The most distinctive feature of the site studied here is an acidic one: an aspartate on a strand of the bacteriocin from Lentilactobacillus, reached in the starting design by side chains from two of the binder's three loops. The binder is a nanobody, a single antibody domain that makes most of its contacts through the loops CDR1, CDR2 and CDR3. All structures and all effects on binding described here were computed; none was measured. Residues are numbered sequentially along each chain shown.

The target, the bacteriocin: MKTKTMIATGLLTAGLGLGAVSTTANAASWHKGTPSALRGKWKTKPWTQSGYKYDYRSFISAHKIISEVRGLNGGPSDMAAPTVQHARYKYLGNHLYKFKGTSLGTSPSSCYIKWKSHNHIVIKPWSNNKVFSYYRY

The starting nanobody: QVQLQESGGGLVQAGGSLRLSCAASGSDGSINFMGWYRQAPGKQREFVAISGFRGPQYAGSVKGRFTISRDNAKNTVYLQMNSLEPEDTAVYYCNVFYQMEFYWGQGTQVTVSA

The predicted pose of the binder on its target:
């Protein structure tokens, strides 16, 4: 696990239930694109690791989610999860959305996003059970 | 769960060269980026170089002298350090970003004598 510096998972682990969400087979089809309410520029609160500050950023547009880890004081920046191109989504109730599409190559990619407010969402990348709070900017 | 094995540190005279290696194990997929930081006595740890999706990136102080490269089949990153200066003396730490987490090696000492 990480050092004492917490990634956004430590900011919003309790009570969200994203890791416990059970999807059932259903008749609902996938909608093209992304929900308009989720579109925008989003970032986590910064964290510090080894003297460098970072945040995660996600950019949700009509048909894609692009994300990065950003160095804020001289550290490196690069691609991060989630990255979902040619996005489609399902609404799962309780303000929860599932997304699918492709990564920057052709590999399958997915994530979950829970809407909290106009200025606050929670993203669960597909790679683990960690969740991250993002704030509109 | 990612484990990092560093090697290649040592003592060298100014103007000399060293090559650091760092092998990563315990990952089951692509590592986002691998790189190096360093820490001199009494100073903060500073970025040196990474090799990631956007290609190699270098701190200004080492650009042109250091070259990062990567062997994806071995999950190993290398740092070729040329034209070494006493100011390059530090513990060099391997750093890996994998599955939205940073992992660090235990460090390898590089000492550059005048």
């Amino acid at each position: 696990m990480k050092t004492k510096t917490m990634i956004a998972t430590g900011l919003l682990t309790a009570g969200l239930g994203l890791g416990a969400v059970s999807t059932t087979a259903n008749a609902a089809s996938w909608h093209k694109g992304t929900p308009s309410a989720l579109r925008g520029k989003w970032k986590t609160k910064p964290w510090t690791q080894s003297g460098y500050k970072y945040d995660y950023r996600s950019f949700i547009s009509a048909h894609k989610i692009i994300s990065e880890v950003r160095g804020l004081n001289g550290g490196p920046s690069d691609m991060a999860a989630p990255t979902v191109q040619h996005a489609r989504y399902k609404y799962l109730g309780n303000h929860l959305y599932k997304f699918k599409g492709t990564s920057l190559g052709t590999s399958p990619s997915s994530c979950y996003i829970k809407w909290k407010s106009h200025n606050h969402i929670v993203i669960k990348p597909w790679s683990n059970n960690k969740v991250f709070s993002y704030y509109r900017y | 769960q990612v484990q990092l094995q560093e090697s290649g540190g040592g003592l060298v005279q100014a103007g000399g060269s060293l090559r650091l290696s760092c092998a990563a194990s315990g990952s089951d997929g692509s590592i986002n980026f691998m790189g190096w930081y360093r820490q001199a006595p009494g100073k903060q740890r500073e970025f040196v170089a990474i090799s990631g999706f956007r290609g190699p990136q270098y701190a200004g102080s080492v650009k042109g002298r250091f070259t990062i490269s990567r062997d994806n089949a071995k999950n190993t990153v290398y740092l070729q350090m040329n034209s070494l200066e006493p100011e390059d003396t530090a513990v060099y730490y391997c750093n890996v970003f994998y599955q939205m987490e940073f992992y660090w090696g235990q460090g390898t000492q590089v000492t550059v004598s005048a």

The aspartate is the target's D78. In the starting model the binder's F33 (CDR1) packed against it, and R54 (CDR2) lay over it while forming a salt bridge with the target's E68. Nearby, the binder's I50 rested on the target's P76. CDR3 covered a more aromatic area, where F97 and M100 met the target's Y56, M100 also reached F132, and F102 lay on Q49. At the edge, the binder's E101 paired with the target's K130. Each trial below was compared with the parent sequence, meaning the best design up to that point.

The first trial combined two replacements, G52R in CDR2 and M100Y in CDR3. The pair was predicted to bind more weakly than the parent sequence, which was kept. G52 had made only slight contact with the target's D78, whereas M100 had packed on Y56, A81 and F132 and held Y56 through a backbone hydrogen bond. Neither new side chain was placed reliably by the model, so the contacts do not explain the result or divide the blame.

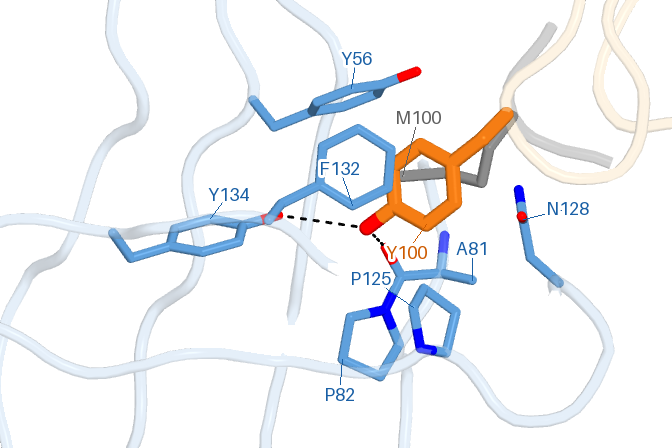
The M100Y replacement, with the old side chain in gray, the new one in orange and the target's residues, including Y56, A81 and F132, in blue. Each close-up shows one of several predicted models, with close polar atoms joined by dashes; some don't hold up in repeat predictions, and the text doesn't count them.

The second trial paired G52D in CDR2 with E101S in CDR3. The modelled interface deteriorated, and the parent sequence again stood. In the parent, E101 formed a salt bridge with the target's K130, which the uncharged serine could not form. An aspartate at position 52 would also have brought negative charge towards the target's D78. Either may have contributed, but this is inference, since the new side chains had no dependable placement.

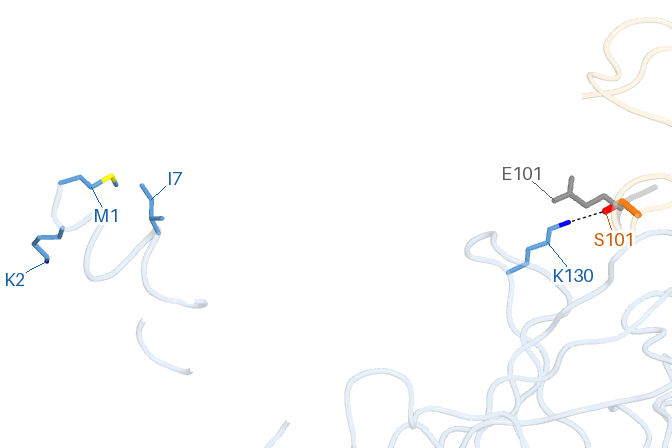
The E101S replacement, shown with the target's K130, M1, K2 and I7.

The third trial joined R54K in CDR2 to F102I in CDR3, and the combination was disfavored by the calculation. The parent sequence was unchanged. R54 had bridged to the target's E68 and touched D78, and lysine keeps the positive charge. F102 had packed on the target's Q49, and isoleucine gives up the aromatic ring. That loss is a possible reason, though the trial did not separate the two replacements and the model left both uncertain.

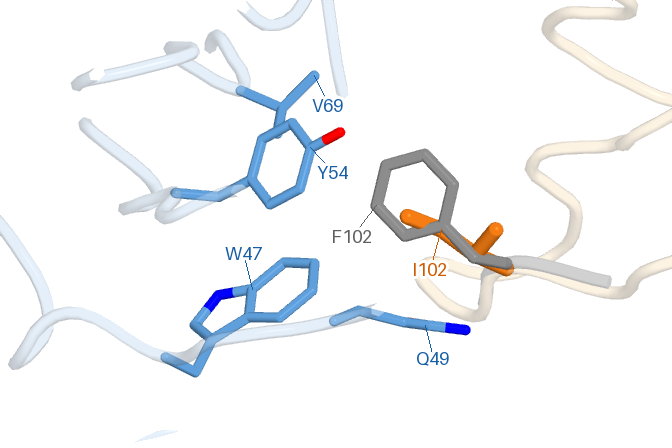
The F102I replacement, shown with the target's W47, Q49, Y54 and V69.

The fourth trial made three replacements: G52S and R54K in CDR2, and F97N in CDR3. This triple was predicted to bind far more tightly, and it became the parent sequence. S52 now packed on the target's D78, while K54 only grazed it and no longer bridged to E68. F97 had packed on the target's Y56 and V69; N97 instead formed a hydrogen bond with Y56. Elsewhere, the binder's F33 gained packing on P76 and a backbone hydrogen bond to D78, and Q99 gained a hydrogen bond to the backbone of W126. The polar asparagine may suit the tyrosine's hydroxyl group, but the gain belongs to the set of three.

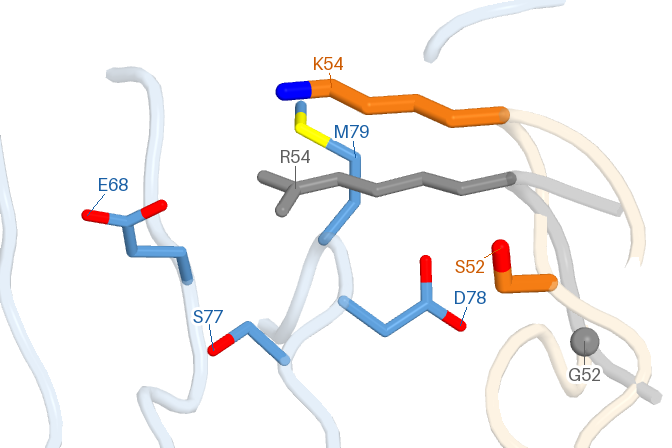
The R54K and G52S replacements, shown with the target's E68, S77, D78 and M79.

The next trial made one replacement, N32K in CDR1. It was predicted to bind far more weakly, and the parent sequence was retained. N32 had lain at the margin of the target's D78 and M79. A positive charge near an aspartate might have been expected to help, yet the model found no reliable position for the lysine, and the contacts give no reason for so large a loss.

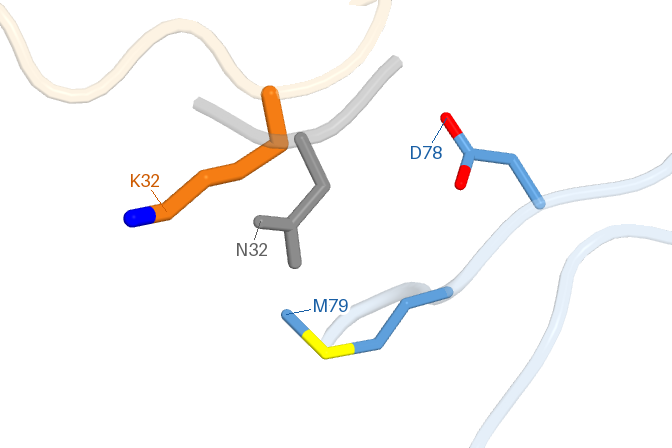
The N32K replacement, shown with the target's D78 and M79.

Three replacements followed together: D28E and F33Y in CDR1, and S52I in CDR2. The modelled interface deteriorated greatly, leaving the parent sequence in place. In the parent, D28 packed on the target's W126 and formed a hydrogen bond with S127, F33 covered V69, P76 and D78, and S52 packed on D78. Isoleucine would have put a greasy side chain beside that charged aspartate, a plausible fault but an unproven one, as none of the new side chains was confidently placed.

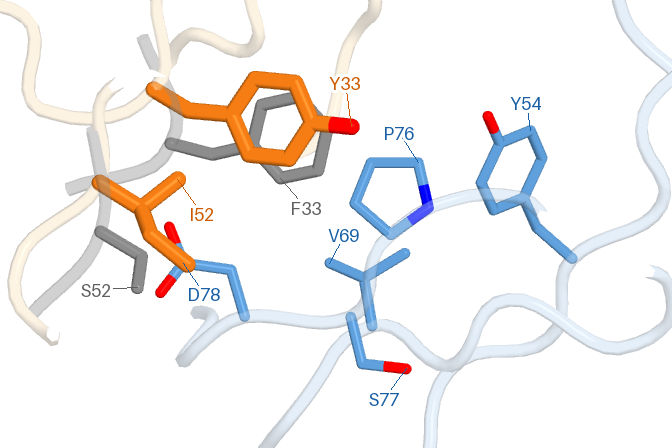
The F33Y and S52I replacements, shown with the target's Y54, V69, P76, S77 and D78.

The next trial combined N32S in CDR1 with N97G and F102Y in CDR3. The calculation strongly disfavored the set, and the parent sequence did not change. Glycine has no side chain with which to replace the hydrogen bond from N97 to the target's Y56, which may have cost something. F102, which in this parent packed on the target's W47, Q49, Y54 and V69, was altered at the same time, and the model was unsure of all three new residues.

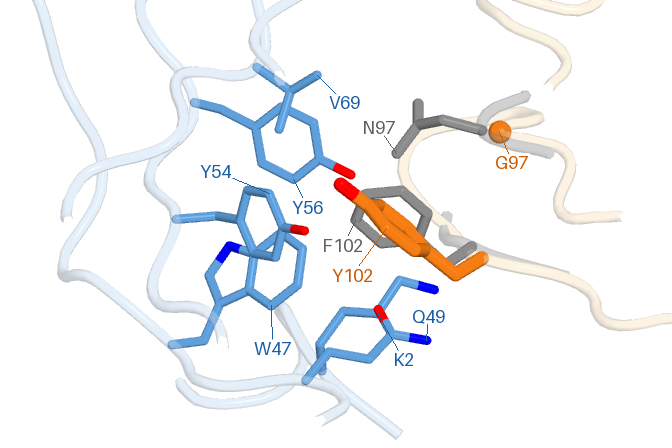
The F102Y and N97G replacements, shown with the target's W47, Q49, Y54, Y56, V69 and K2.

G29Y in CDR1 and I50G in CDR2 were then tried as a pair. Binding was predicted to be far weaker, so the parent sequence remained. G29 had only brushed the target's W126, while I50 had packed on P76. Glycine removes the hydrophobic side chain that covered this proline, a likely contributor, although the bulky tyrosine at position 29 cannot be excluded.

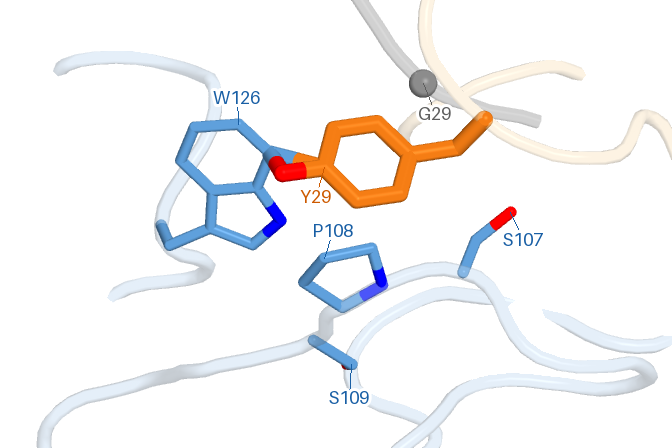
The G29Y replacement, shown with the target's W126, S107, P108 and S109.

The following trial brought together D28Y in CDR1 with Q99I and M100E in CDR3. The triple was heavily disfavored by the calculation, and the parent sequence stood. M100 had packed on the target's Y56, A81, P125, F132 and Y134, a largely nonpolar and aromatic surface to which a charged glutamate seems poorly suited. Q99I also removed the side chain that had bonded to the backbone of the target's W126. The separate effects remain unknown.

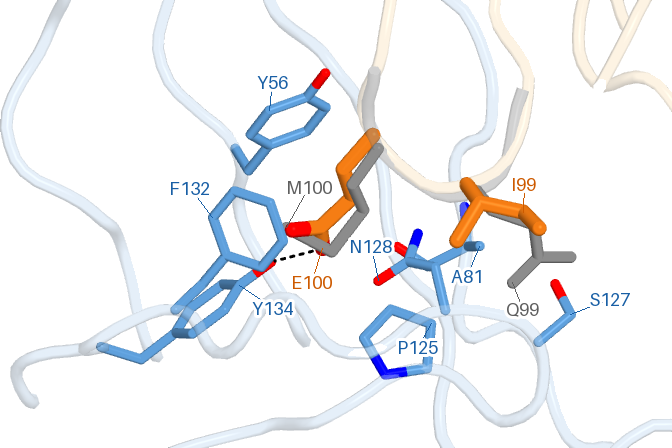
The M100E and Q99I replacements, shown with the target's Y56, A81, P125, S127, N128, F132 and Y134.

A single replacement came next, I50D in CDR2. It was predicted to bind far more weakly, and the parent sequence was kept. I50 had packed on the target's P76; D50 made no lasting contact with the target, and the whole pose shifted. F33 lost its packing on the target's V69, and the framework residue Y37 lost its hydrogen bond to Y54. The likely reason is that a charged side chain is a poor substitute for a hydrophobic one against proline.

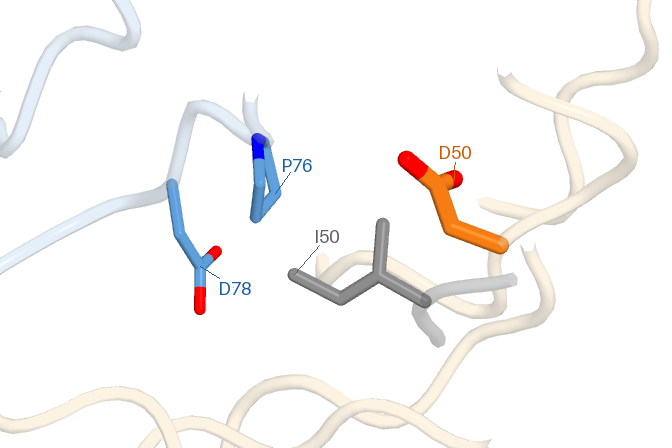
The I50D replacement, shown with the target's P76 and D78.

S52R in CDR2 and F102Y in CDR3 were tested together. The modelled interface became far worse, and the parent sequence was unchanged. S52 had packed on the target's D78, and F102 on W47, Q49, Y54 and V69. Arginine could in principle have paired with D78, but neither new side chain was confidently positioned, so the contacts leave the loss unexplained.

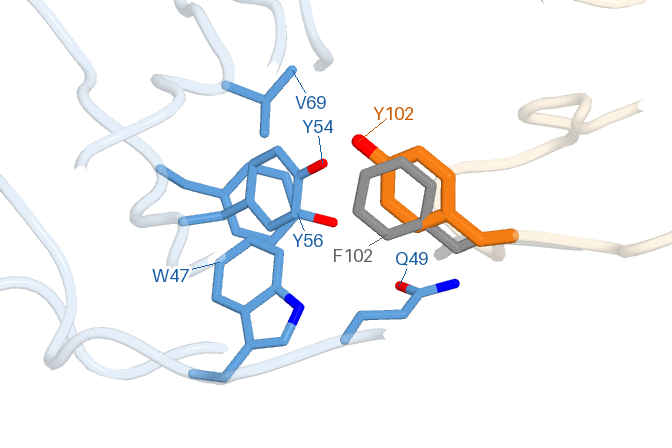
The F102Y replacement, shown with the target's W47, Q49, Y54, Y56 and V69.

The next trial made F33W alone, in CDR1. It was predicted to bind more tightly and became the parent sequence. F33 had packed on the target's V69, P76 and D78, with a backbone hydrogen bond to D78. W33 kept all of this and also reached Y54 and S77. The larger aromatic surface probably accounts for the gain.

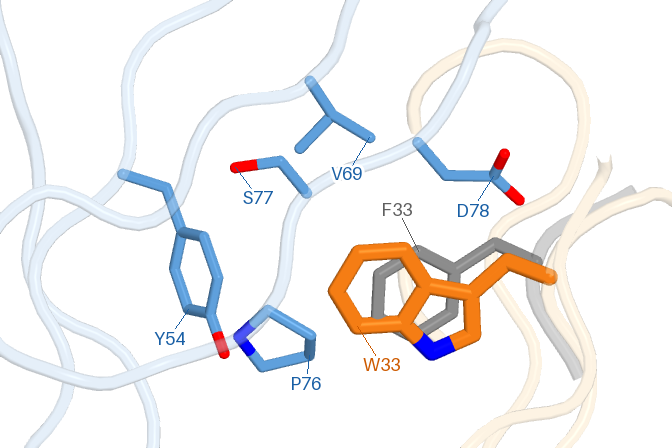
The F33W replacement, shown with the target's Y54, V69, P76, S77 and D78.

I50V in CDR2 was then combined with N97T in CDR3. The pair was predicted to bind more weakly, and the W33 parent sequence was retained. V50 still packed on the target's P76, but T97 lost the hydrogen bond that N97 had made to Y56. M100 no longer packed on Y134, and Q99 lost its bond to the backbone of W126. K54, by contrast, gained a salt bridge with E68. The loss at position 97 is the more obvious candidate, though not an isolated one.

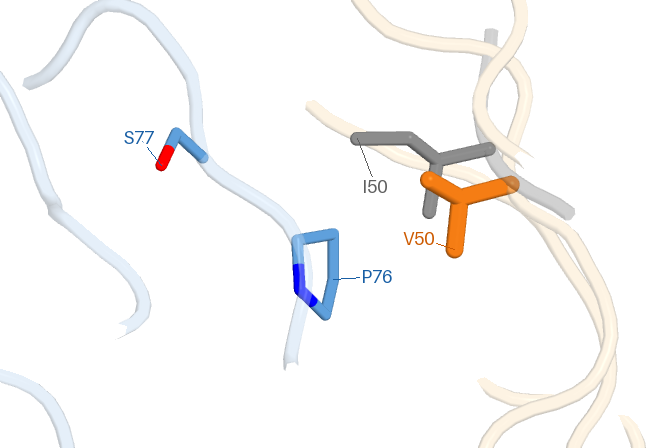
The I50V replacement, shown with the target's P76 and S77.

F53S, in CDR2, was tried alone. Predicted binding was about the same, and the parent sequence was not replaced. F53 had packed on the target's M79 and L104, with a backbone hydrogen bond to D78. S53 kept that bond and the contact with M79, lost L104, and added a side-chain hydrogen bond to D78. The polar gain may have offset the lost hydrophobic contact.

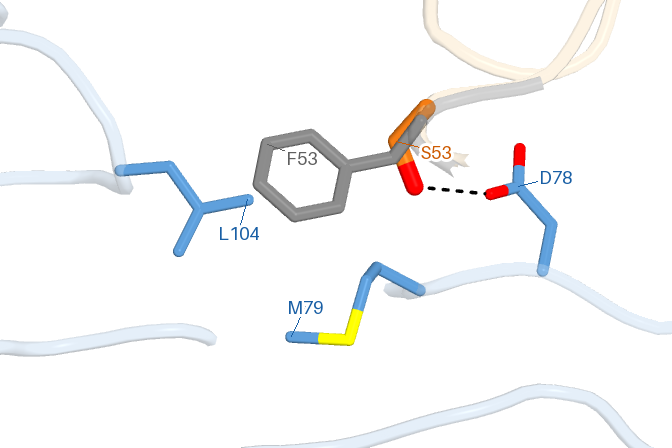
The F53S replacement, shown with the target's D78, M79 and L104.

Y103W, in CDR3, was also tried alone. The calculation found essentially no difference, and the parent sequence stayed. Neither the tyrosine nor the tryptophan made a lasting contact with the target, which fits the neutral outcome.

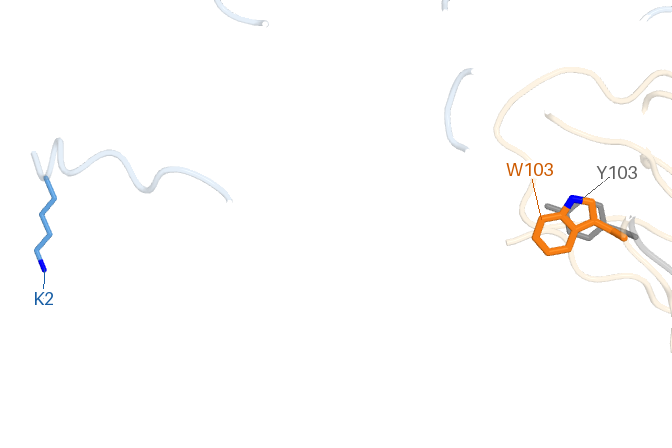
The Y103W replacement, shown with the target's K2.

The next trial paired S52G in CDR2 with E101L in CDR3. The modelled interface improved, and the pair was carried into the parent sequence. G52 touched the target's D78 only lightly. L101 gave up the salt bridge with K130 and packed on N128 instead. W33 lost its contacts with Y54 and S77 and its backbone bond to D78, while N32 gained hydrogen bonds to D78 and to the backbone of M79. The salt bridge was evidently not essential in the model, but the contacts do not show which replacement brought the gain.

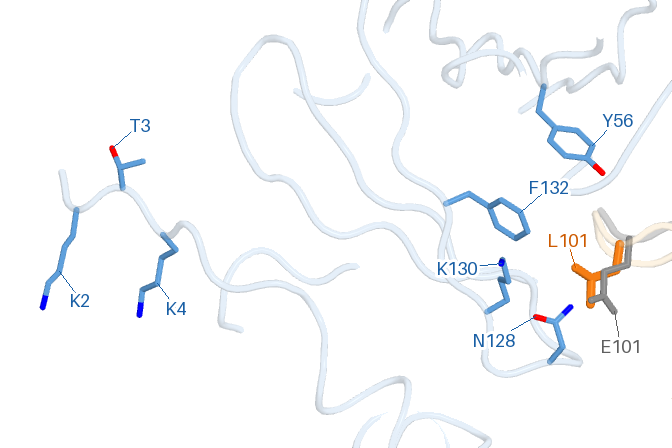
The E101L replacement, shown with the target's N128, K130, Y56, F132, K2, T3 and K4.

M100W and F102Y, both in CDR3, were tested together. They were predicted to bind far more weakly, and the parent sequence was kept. W100 held the backbone hydrogen bond to the target's Y56 but no longer packed on Y56 or Y134, and Y102 lost Y54 and V69. The pose shifted, and N32 lost its bonds to D78 and M79. The added bulk of tryptophan may have disturbed the fit, though F102Y could equally have contributed.

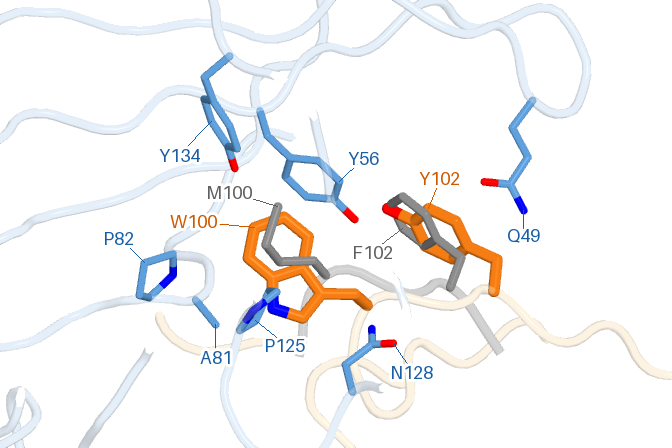
The M100W and F102Y replacements, shown with the target's Q49, Y56, A81, P82, P125, N128 and Y134.

The overall best was therefore the parent sequence carrying W33, K54, N97 and L101, with glycine restored at position 52. It was predicted to bind far more tightly than the starting design.

The final nanobody: QVQLQESGGGLVQAGGSLRLSCAASGSDGSINWMGWYRQAPGKQREFVAISGFKGPQYAGSVKGRFTISRDNAKNTVYLQMNSLEPEDTAVYYCNVNYQMLFYWGQGTQVTVSA

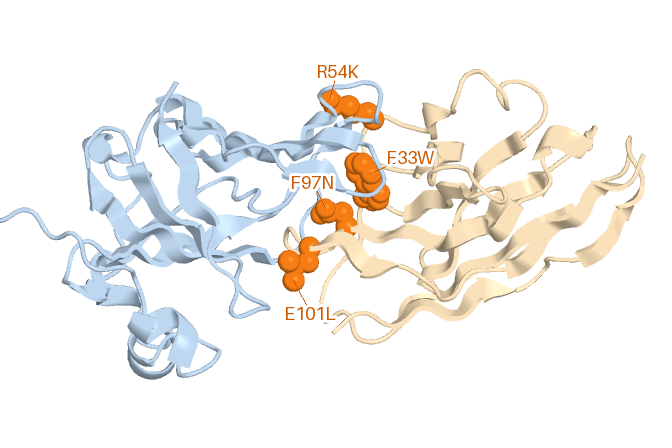
The whole final complex, with the target in pale blue, the binder in pale orange and the side chains that differ from the start as orange spheres.

Taken together, the predictions favor a binder that meets the target's D78 and its neighbours with a broad aromatic residue at position 33, the clearest gain from a single replacement. They also favor asparagine at position 32, where lysine alone was costly. Lysine at position 54 served the acidic pair E68 and D78 in the final model, although it appeared in both a losing and a winning combination. Position 50 calls for a hydrophobic side chain against P76, and a charge there should be avoided. In CDR3, asparagine at 97 suits Y56, while M100 and F102 are best left alone: every combination that altered either was disfavored, though neither was tested by itself. Position 52 appears to need only a small residue, since both serine and glycine featured in improved designs. Positions 53 and 103 tolerated the single changes tried, and the salt bridge to K130 could be given up for leucine at 101, at least alongside glycine at 52.